User: How can an antibody grip a mostly helical surface where small alanines lie among phenylalanines and acidic side chains? The target is a bacterial DUF2007 domain-containing protein, and the binder is an Fv.

Target: MELVTIFRAFNAVEAQLVRSRLDAANFHAVVTHELSALSMDGYALAVGGILVQVPAEEASEAKEFLKASDEPQA

Starting Fv: VH: QVQLVQSGAEVKKPGASVKVSCKAFGYTFTDGVIHWVRQAPGQGLEWVGWINPNSGYTNYAQKFQGRVTMTRDTSISTAYMELSRLRSDDTAVYYCARFIRKKWGFDIWGQGTMVTVSS VL: DIQMTQSPSSVSASVGDRVTIACRASESVGSYLNWYQQRPGKAPQLLIYAATNLESGVPSRFSGSGSGTDFTLTINSLQPEDFATYYCQQVLQAPLTFGGGTKLEIK

Here is the predicted structure of the unmutated complex.
């Protein structure tokens, strides 16, 4: 099963709000940190993205669902 | 056949707690989100919250936050709703319902559980 | 929260009549609007989903229309078994609020 990123969150609170909306609609959402290999010069990697992903077969519908709402739900 | 079967009617005193069960038959329990909806006598439908059986996550309507807890046991395909610190205006029929995305709606409802709170 | 307003709260009609029930959302819900029928003493049953799609087994005399904030349930050629209360519900965002209901009484 291939996971596809459908939303990139600014922070963990936003990611969980988006995930909650997707869970309410029974999308199989996963919140994943985008982690790059941290090297000795790796200061910039501390700000990696927080990804909300769903299975590929759900991606189009999930994006449309999120687009229909202007704000995250609680 | 696909159905949701709820536990039987309950009579409680104010201040008590009640736990209602909702057992799923005829489908894979994790394929639908379980929502709870209540209906006071002679009144309309009021959404209480949901539990996703796959993730275990919940979301509750604000008026029930702090008094309601929704859980599930996937090994027996059963969802639960517990409401604490009961008061007389919690008297209602409590329904569980399955939400599926294919229909974007509550396609299967339990038979309802009457909870009566009286002193 | 999105408030759902149904009108009328009750309607009395004869067999064969055309009945129209309105539902208005306080903000756009797109097509994320369902209709339910509840007969006395029974659980609600899904009638229409996504504003316009009939649930399996629902007679073709039922139809739904609308999008955004204004929605309509229409019953063409009312039958005796249609005596029930009808609810709309938005399913866009929690809390998944219901309209106040419309009680359909057969004359």
């Amino acid at each position: 099963m291939e996971l596809v990123t459908i939303f990139r969150a600014f922070n963990a609170v936003e990611a969980q709000l988006v995930r909650s909306r997707l869970d309410a609609a029974n999308f199989h959402a996963v919140v994943t940190h985008e982690l790059s290999a941290l090297s000795m010069d790796g200061y910039a990697l501390a700000v990696g993205g927080i990804l909300v992903q769903v299975p590929a077969e759900e991606a189009s519908e999930a994006k449309e669902f999120l687009k229909a709402s202007d704000e995250p739900q609680a | 056949q696909v159905q949701l079967v709820q536990s039987g009617a309950e009579v409680k005193k104010p201040g008590a707690s009640v736990k209602v069960s909702c057992k799923a038959f005829g489908y894979t329990f994790t394929d639908g989100v379980i929502h709870w909806v209540r209906q006071a006598p002679g009144q309309g439908l009021e959404w209480v919250g949901w539990i996703n059986p796959n993730s275990g996550y919940t979301n509750y309507a604000q008026k029930f936050q702090g008094r309601v807890t929704m859980t599930r046991d996937t090994s027996i395909s059963t969802a639960y709703m517990e409401l604490s610190r009961l008061r007389s205006d919690d008297t209602a029929v409590y329904y569980c319902a399955r939400f599926i995305r294919k229909k974007w709606g509550f396609d299967i409802w339990g038979q309802g559980t009457m909870v009566t709170v009286s002193s | 929260d999105i408030q759902m307003t149904q009108s009328p709260s009750s309607v009395s009609a004869s067999v064969g009549d055309r009945v129209t029930i309105a539902c208005r959302a306080s903000e756009s819900v797109g097509s994320y609007l369902n209709w339910y029928q509840q007969r006395p003493g029974k659980a609600p049953q899904l009638l229409i989903y996504a504003a316009t799609n009939l649930e399996s087994g629902v007679p073709s005399r039922f139809s739904g229309s609308g999008s955004g904030t204004d929605f309509t349930l229409t019953i063409n050629s009312l039958q005796p078994e249609d005596f029930a209360t009808y609810y709309c519900q938005q399913v866009l965002q929690a809390p998944l609020t219901f309209g106040g209901g419309t009680k359909l009484e057969i004359k």

Advisor: It has to cover the nonpolar patch while giving nearby polar groups partners to replace water. Every structure and binding outcome here is computed rather than measured. Numbering is sequential along each chain, and residues not marked heavy or light are the target's.

User: Does combining heavy Asn59 to Ser, heavy Arg101 to His and light Leu92 to Tyr gain or lose affinity?

Advisor: Heavy Asn59 hydrogen-bonds to Ser20, and light Leu92 touches Ala68 and Ser69. Heavy Arg101 bonds to the Asn26 backbone, lies against Phe27 and pairs with Glu61. Predicted affinity falls sharply, and no reliable pose emerges. Losing the salt bridge may matter, but no substitution is isolated.

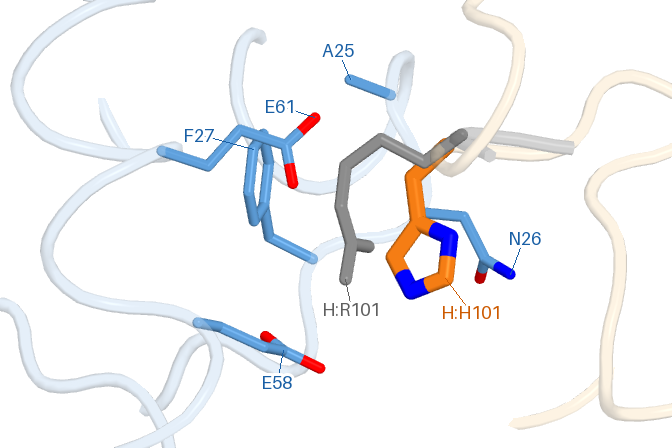
Heavy Arg101 to His overlaid on the earlier pose, with the old side chain gray, the new orange, and target residues including Phe27 and Glu61 blue. Throughout, dashed lines are the polar contacts of just the one model drawn; the text counts only contacts that most of the models share.

User: Is binding preserved with heavy Trp104 to His?

Advisor: The tryptophan covers Ala25, Phe27 and Phe65. Predicted binding is greatly reduced, leaving the pose uncertain. In this setting, a smaller, more polar ring probably covers too little.

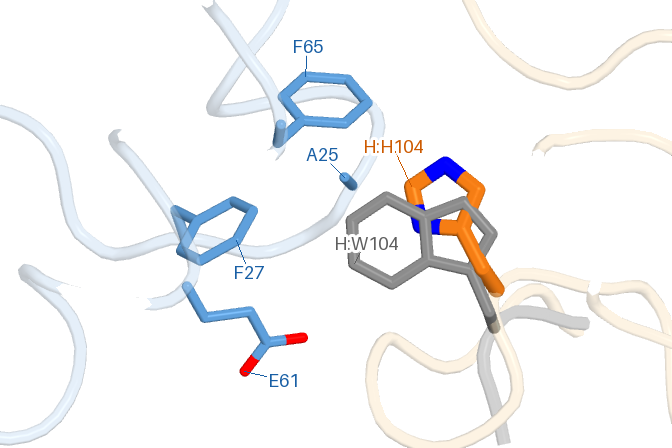
Heavy Trp104 to His, near Ala25, Phe27 and Phe65.

User: Does light Ala94 to Leu weaken the interaction?

Advisor: The alanine has no consistent target contact. The modelled interaction weakens severely. Without a dependable pose, crowding by the larger side chain is only a guess.

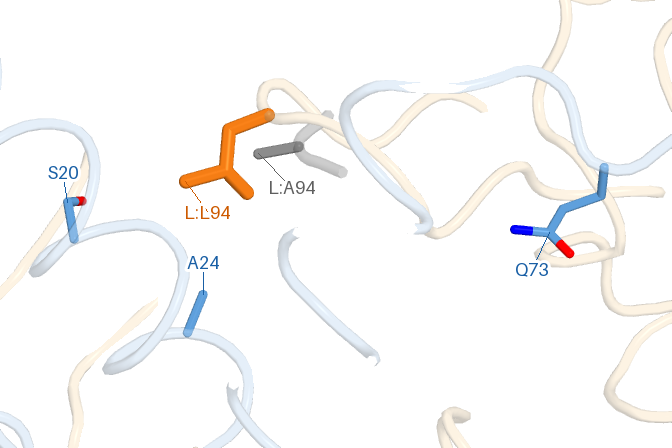
Light Ala94 to Leu, near Ser20 and Ala24.

User: What happens to affinity with heavy Ser55 to Asn, light Leu92 to Gln and light Gln93 to Thr?

Advisor: Heavy Ser55 hydrogen-bonds to Asp23, light Leu92 meets Ala68 and Ser69, and light Gln93 has no regular partner. Computed affinity drops steeply, with no trustworthy pose. Disturbing either the hydrogen bond or the nonpolar packing could contribute.

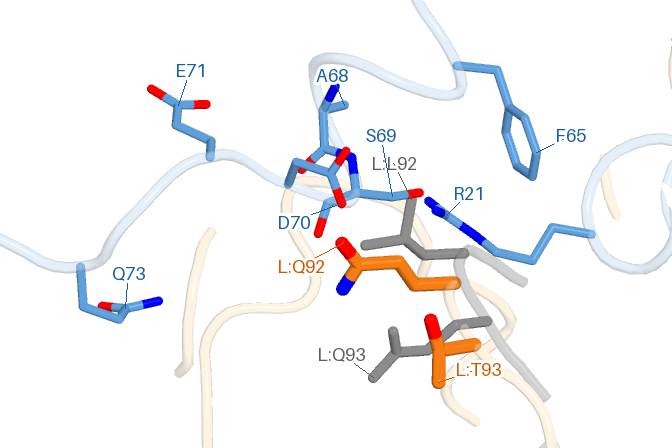
Light Leu92 to Gln and Gln93 to Thr, near Ala68 and Ser69.

User: Does binding survive heavy Trp50 to Val?

Advisor: This tryptophan rests against Asp23 and Ala24. Predicted binding is much poorer, and the pose is unresolved. Valine probably cannot span the stretch of helix that the broad indole ring covers.

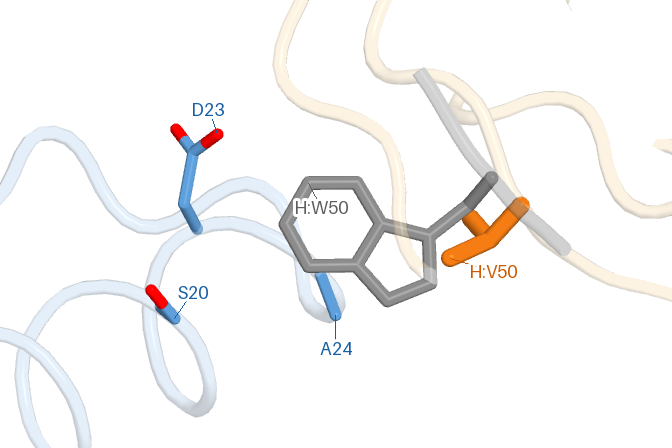
Heavy Trp50 to Val, near Ser20, Asp23 and Ala24.

User: Does light Ser31 to Lys weaken the interaction?

Advisor: The serine makes no lasting target contact. The predicted interaction tightens, so this variant replaces the start as the running best. Lysine finds no steady partner either, though its positive charge may be attracted to nearby Glu64.

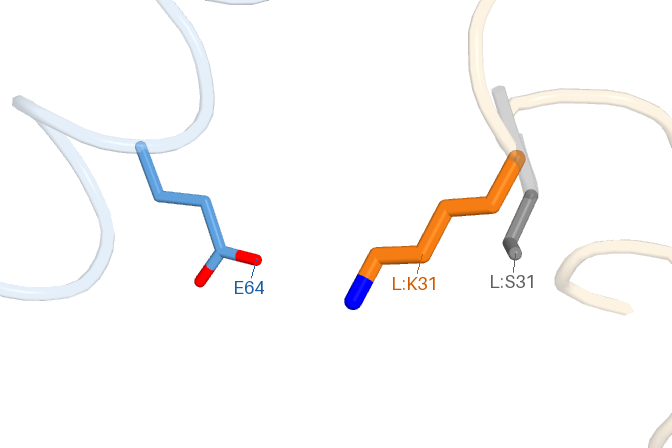
Light Ser31 to Lys, near Glu64.

User: On that background, does light Ala94 to Leu gain or lose affinity?

Advisor: The alanine still lacks a partner. The variant loses predicted affinity and is set aside. Leucine reaches Ala24, and heavy Trp104 gains a hydrogen bond to Glu61, so the contacts do not explain the loss.

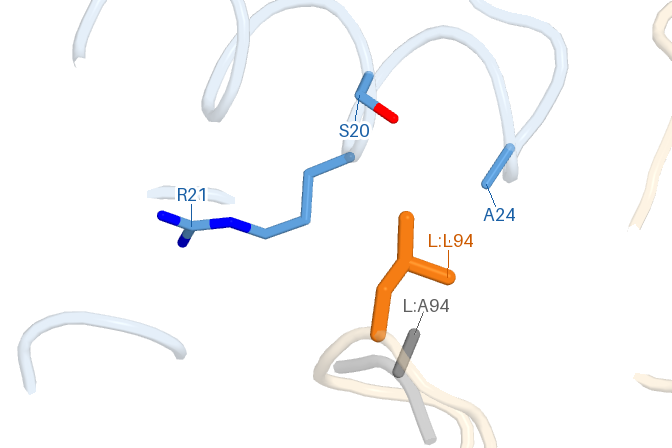
Light Ala94 to Leu, near Ser20, Arg21 and Ala24.

User: Is binding preserved with heavy Tyr57 to Asn?

Advisor: The tyrosine leans on Arg19 and Asp23. Predicted binding is essentially preserved, and the running best keeps tyrosine. Asparagine hydrogen-bonds to Asp23, which may offset the lost packing.

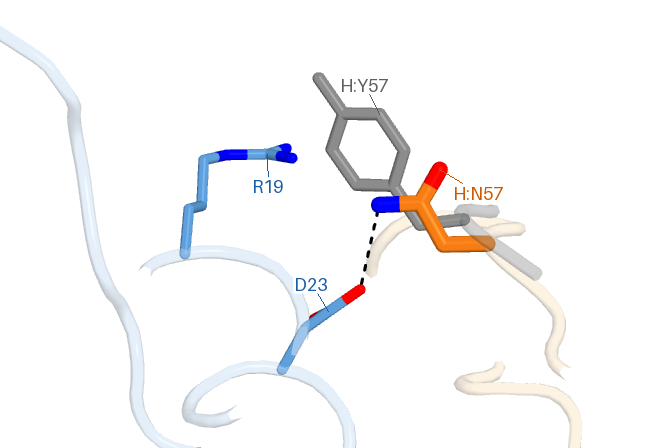
Heavy Tyr57 to Asn, near Arg19 and Asp23.

User: Does light Gly30 to Ser weaken the interaction?

Advisor: The glycine has no stable target contact. The modelled interaction tightens, and serine joins the running best. It only grazes Ala68, while heavy Trp104 gains a hydrogen bond to Glu61. That bond also appears in the weaker light Leu94 variant, so a less flexible loop may be the better explanation.

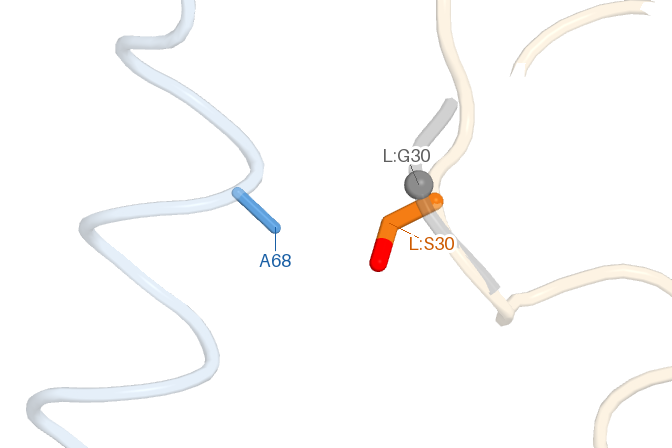
Light Gly30 to Ser, near Ala68.

User: Does affinity rise or fall with heavy Ser55 to Thr, heavy Trp104 to His and light Ala94 to Leu?

Advisor: Heavy Ser55 bonds to Asp23. Heavy Trp104 covers Ala25, Phe27 and Phe65 and bonds to Glu61, while light Ala94 has no partner. Predicted affinity rises, and all three substitutions carry forward.

Heavy Thr55 just brushes Asp23, heavy His104 retains only Phe65, and light Leu94 meets Ala24. Heavy His35 now touches Ala24 and hydrogen-bonds to its backbone, and heavy Trp50 reaches Ser20. Hydrogen bonds disappear from heavy Thr30 to Asn26, and from heavy Asn52 to Asn26 and the Asp23 backbone.

Two of these substitutions are harmful alone, so context matters. Perhaps the smaller ring lets the binder settle around Ala24 in a way that accommodates leucine, but no single change can take the credit.

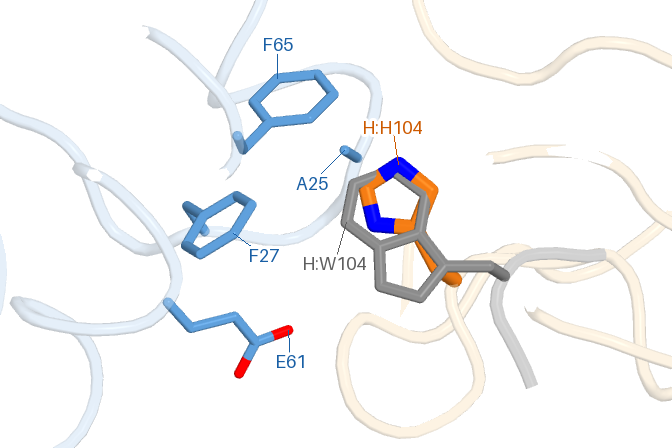
Heavy Trp104 to His, near Phe27, Glu61 and Phe65.

User: Is binding preserved with heavy Ile100 to Pro, light Leu92 to Ile and light Gln93 to Tyr?

Advisor: Heavy Ile100 skims Ala25 and Asn26, light Leu92 now fits against Phe65, Ala68 and Ser69, and light Gln93 grazes Ser69. Predicted binding is greatly reduced, with no settled pose. Proline may distort the heavy loop, or the light substitutions may spoil the packing.

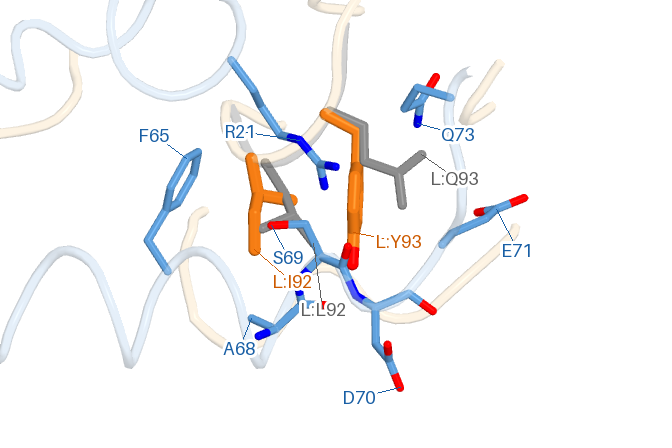
Light Leu92 to Ile and Gln93 to Tyr overlaid on the earlier pose, near Phe65, Ala68 and Ser69.

User: Do heavy Tyr57 to Asp, heavy Asp107 to Gly and light Leu92 to Val weaken the interaction?

Advisor: Heavy Tyr57 contacts Arg19, heavy Asp107 has no steady target partner, and light Leu92 meets Phe65, Ala68 and Ser69. The computed interaction is far weaker and its geometry uncertain. A new negative charge near Asp23, a looser loop and valine's shorter reach are all possible causes.

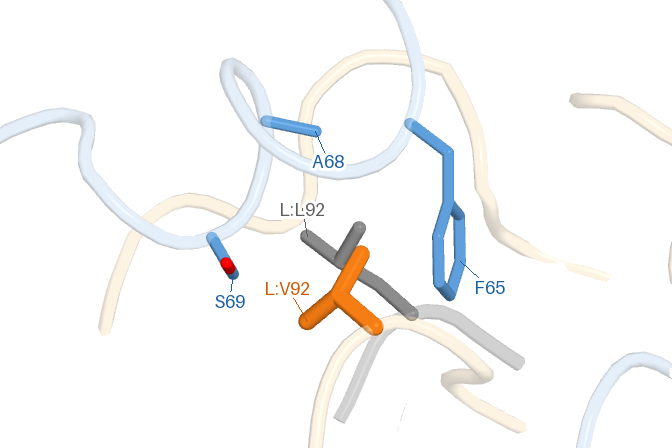
Light Leu92 to Val, near Phe65, Ala68 and Ser69.

User: Does light Glu27 to Tyr gain or lose affinity?

Advisor: The glutamate makes no consistent target contact. Predicted affinity is conserved, so the running best stands. Tyrosine reaches Gln73, but this contact near the target's chain end seems to add little.

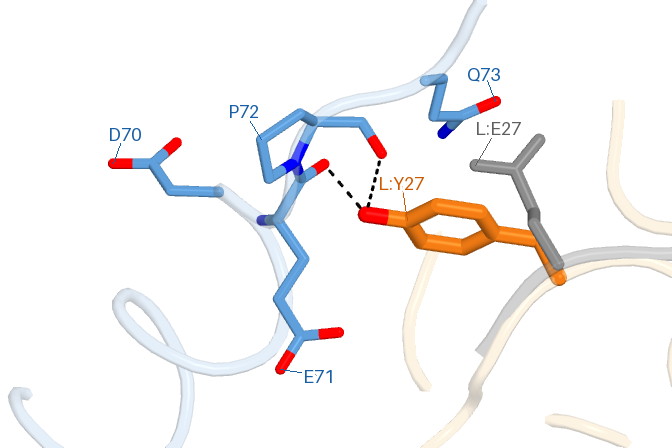
Light Glu27 to Tyr, near Pro72 and Gln73.

User: Is binding preserved with heavy Arg101 to Trp?

Advisor: The arginine lies along Asn26 and Phe27, makes a backbone hydrogen bond with Asn26, and forms salt bridges with Glu58 and Glu61. Predicted binding falls drastically, and no credible pose remains. The likely reason is that a rigid, neutral ring cannot replace a flexible cation between two carboxylates.

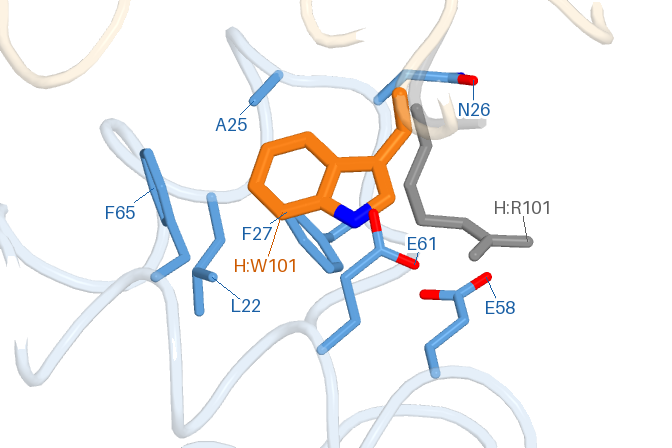
Heavy Arg101 to Trp overlaid on the earlier pose, near Phe27, Glu58 and Glu61.

User: Do heavy Asn52 to Met, heavy His104 to Val and light Leu92 to Met weaken the interaction?

Advisor: Heavy Asn52 hydrogen-bonds to Asp23, heavy His104 rests on Phe65, and light Leu92 touches Phe65, Ala68 and Ser69. The modelled interaction weakens greatly, without a reliable pose. Methionine cannot donate that hydrogen bond, and packing around Phe65 may also suffer, but the effects cannot be separated.

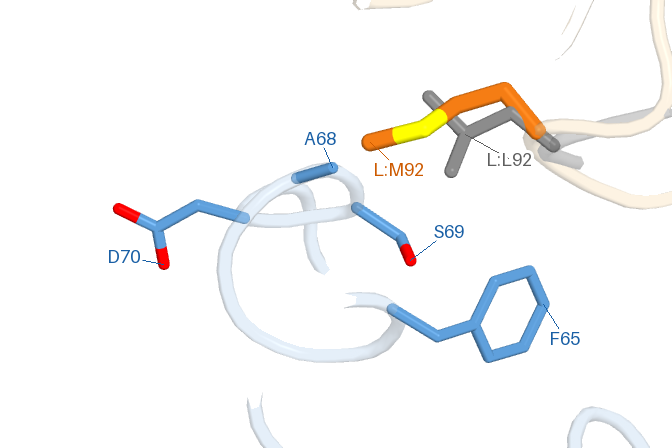
Light Leu92 to Met overlaid on the earlier pose, near Phe65, Ala68 and Ser69.

User: Which design is best overall, and what does this target want?

Advisor: The best design is: VH: QVQLVQSGAEVKKPGASVKVSCKAFGYTFTDGVIHWVRQAPGQGLEWVGWINPNTGYTNYAQKFQGRVTMTRDTSISTAYMELSRLRSDDTAVYYCARFIRKKHGFDIWGQGTMVTVSS VL: DIQMTQSPSSVSASVGDRVTIACRASESVSKYLNWYQQRPGKAPQLLIYAATNLESGVPSRFSGSGSGTDFTLTINSLQPEDFATYYCQQVLQLPLTFGGGTKLEIK

It carries heavy Ser55 to Thr and Trp104 to His, plus light Gly30 to Ser, Ser31 to Lys and Ala94 to Leu. It is predicted to bind far better than the start, with moderate confidence in the interface.

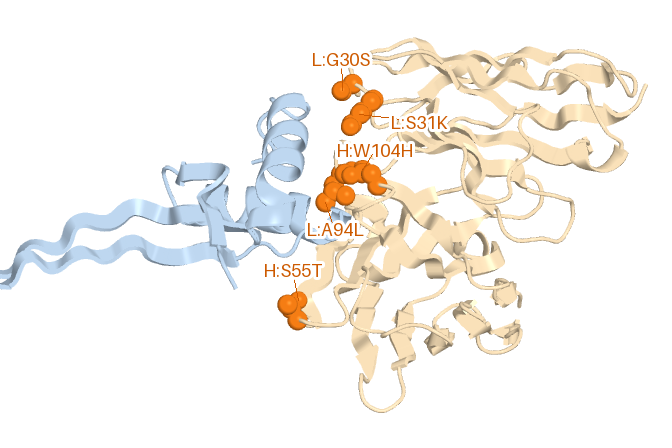
The final complex, with the target pale blue, the binder pale orange and substituted side chains as orange spheres.

The predictions favor positive side chains facing the glutamates: heavy Arg101 at Glu58 and Glu61, and light Lys31, which pairs with Glu64 in the final model. They favor nonpolar cover over Ala24 and Ala25 from heavy Trp50, heavy Phe99 and light Leu94, and rings or leucine around Phe65 from heavy His104, light Tyr32 and light Leu92. Heavy His35 and Asn52 supply hydrogen bonds to the Ala24 backbone and Asp23, while heavy position 57 tolerates tyrosine or asparagine.

They argue against shrinking heavy Trp50 or removing the charge of heavy Arg101. Replacing light Leu92 looks risky, although it never changes alone. Heavy His104 and light Leu94 are favored only together, alongside heavy Thr55, so avoid introducing either by itself.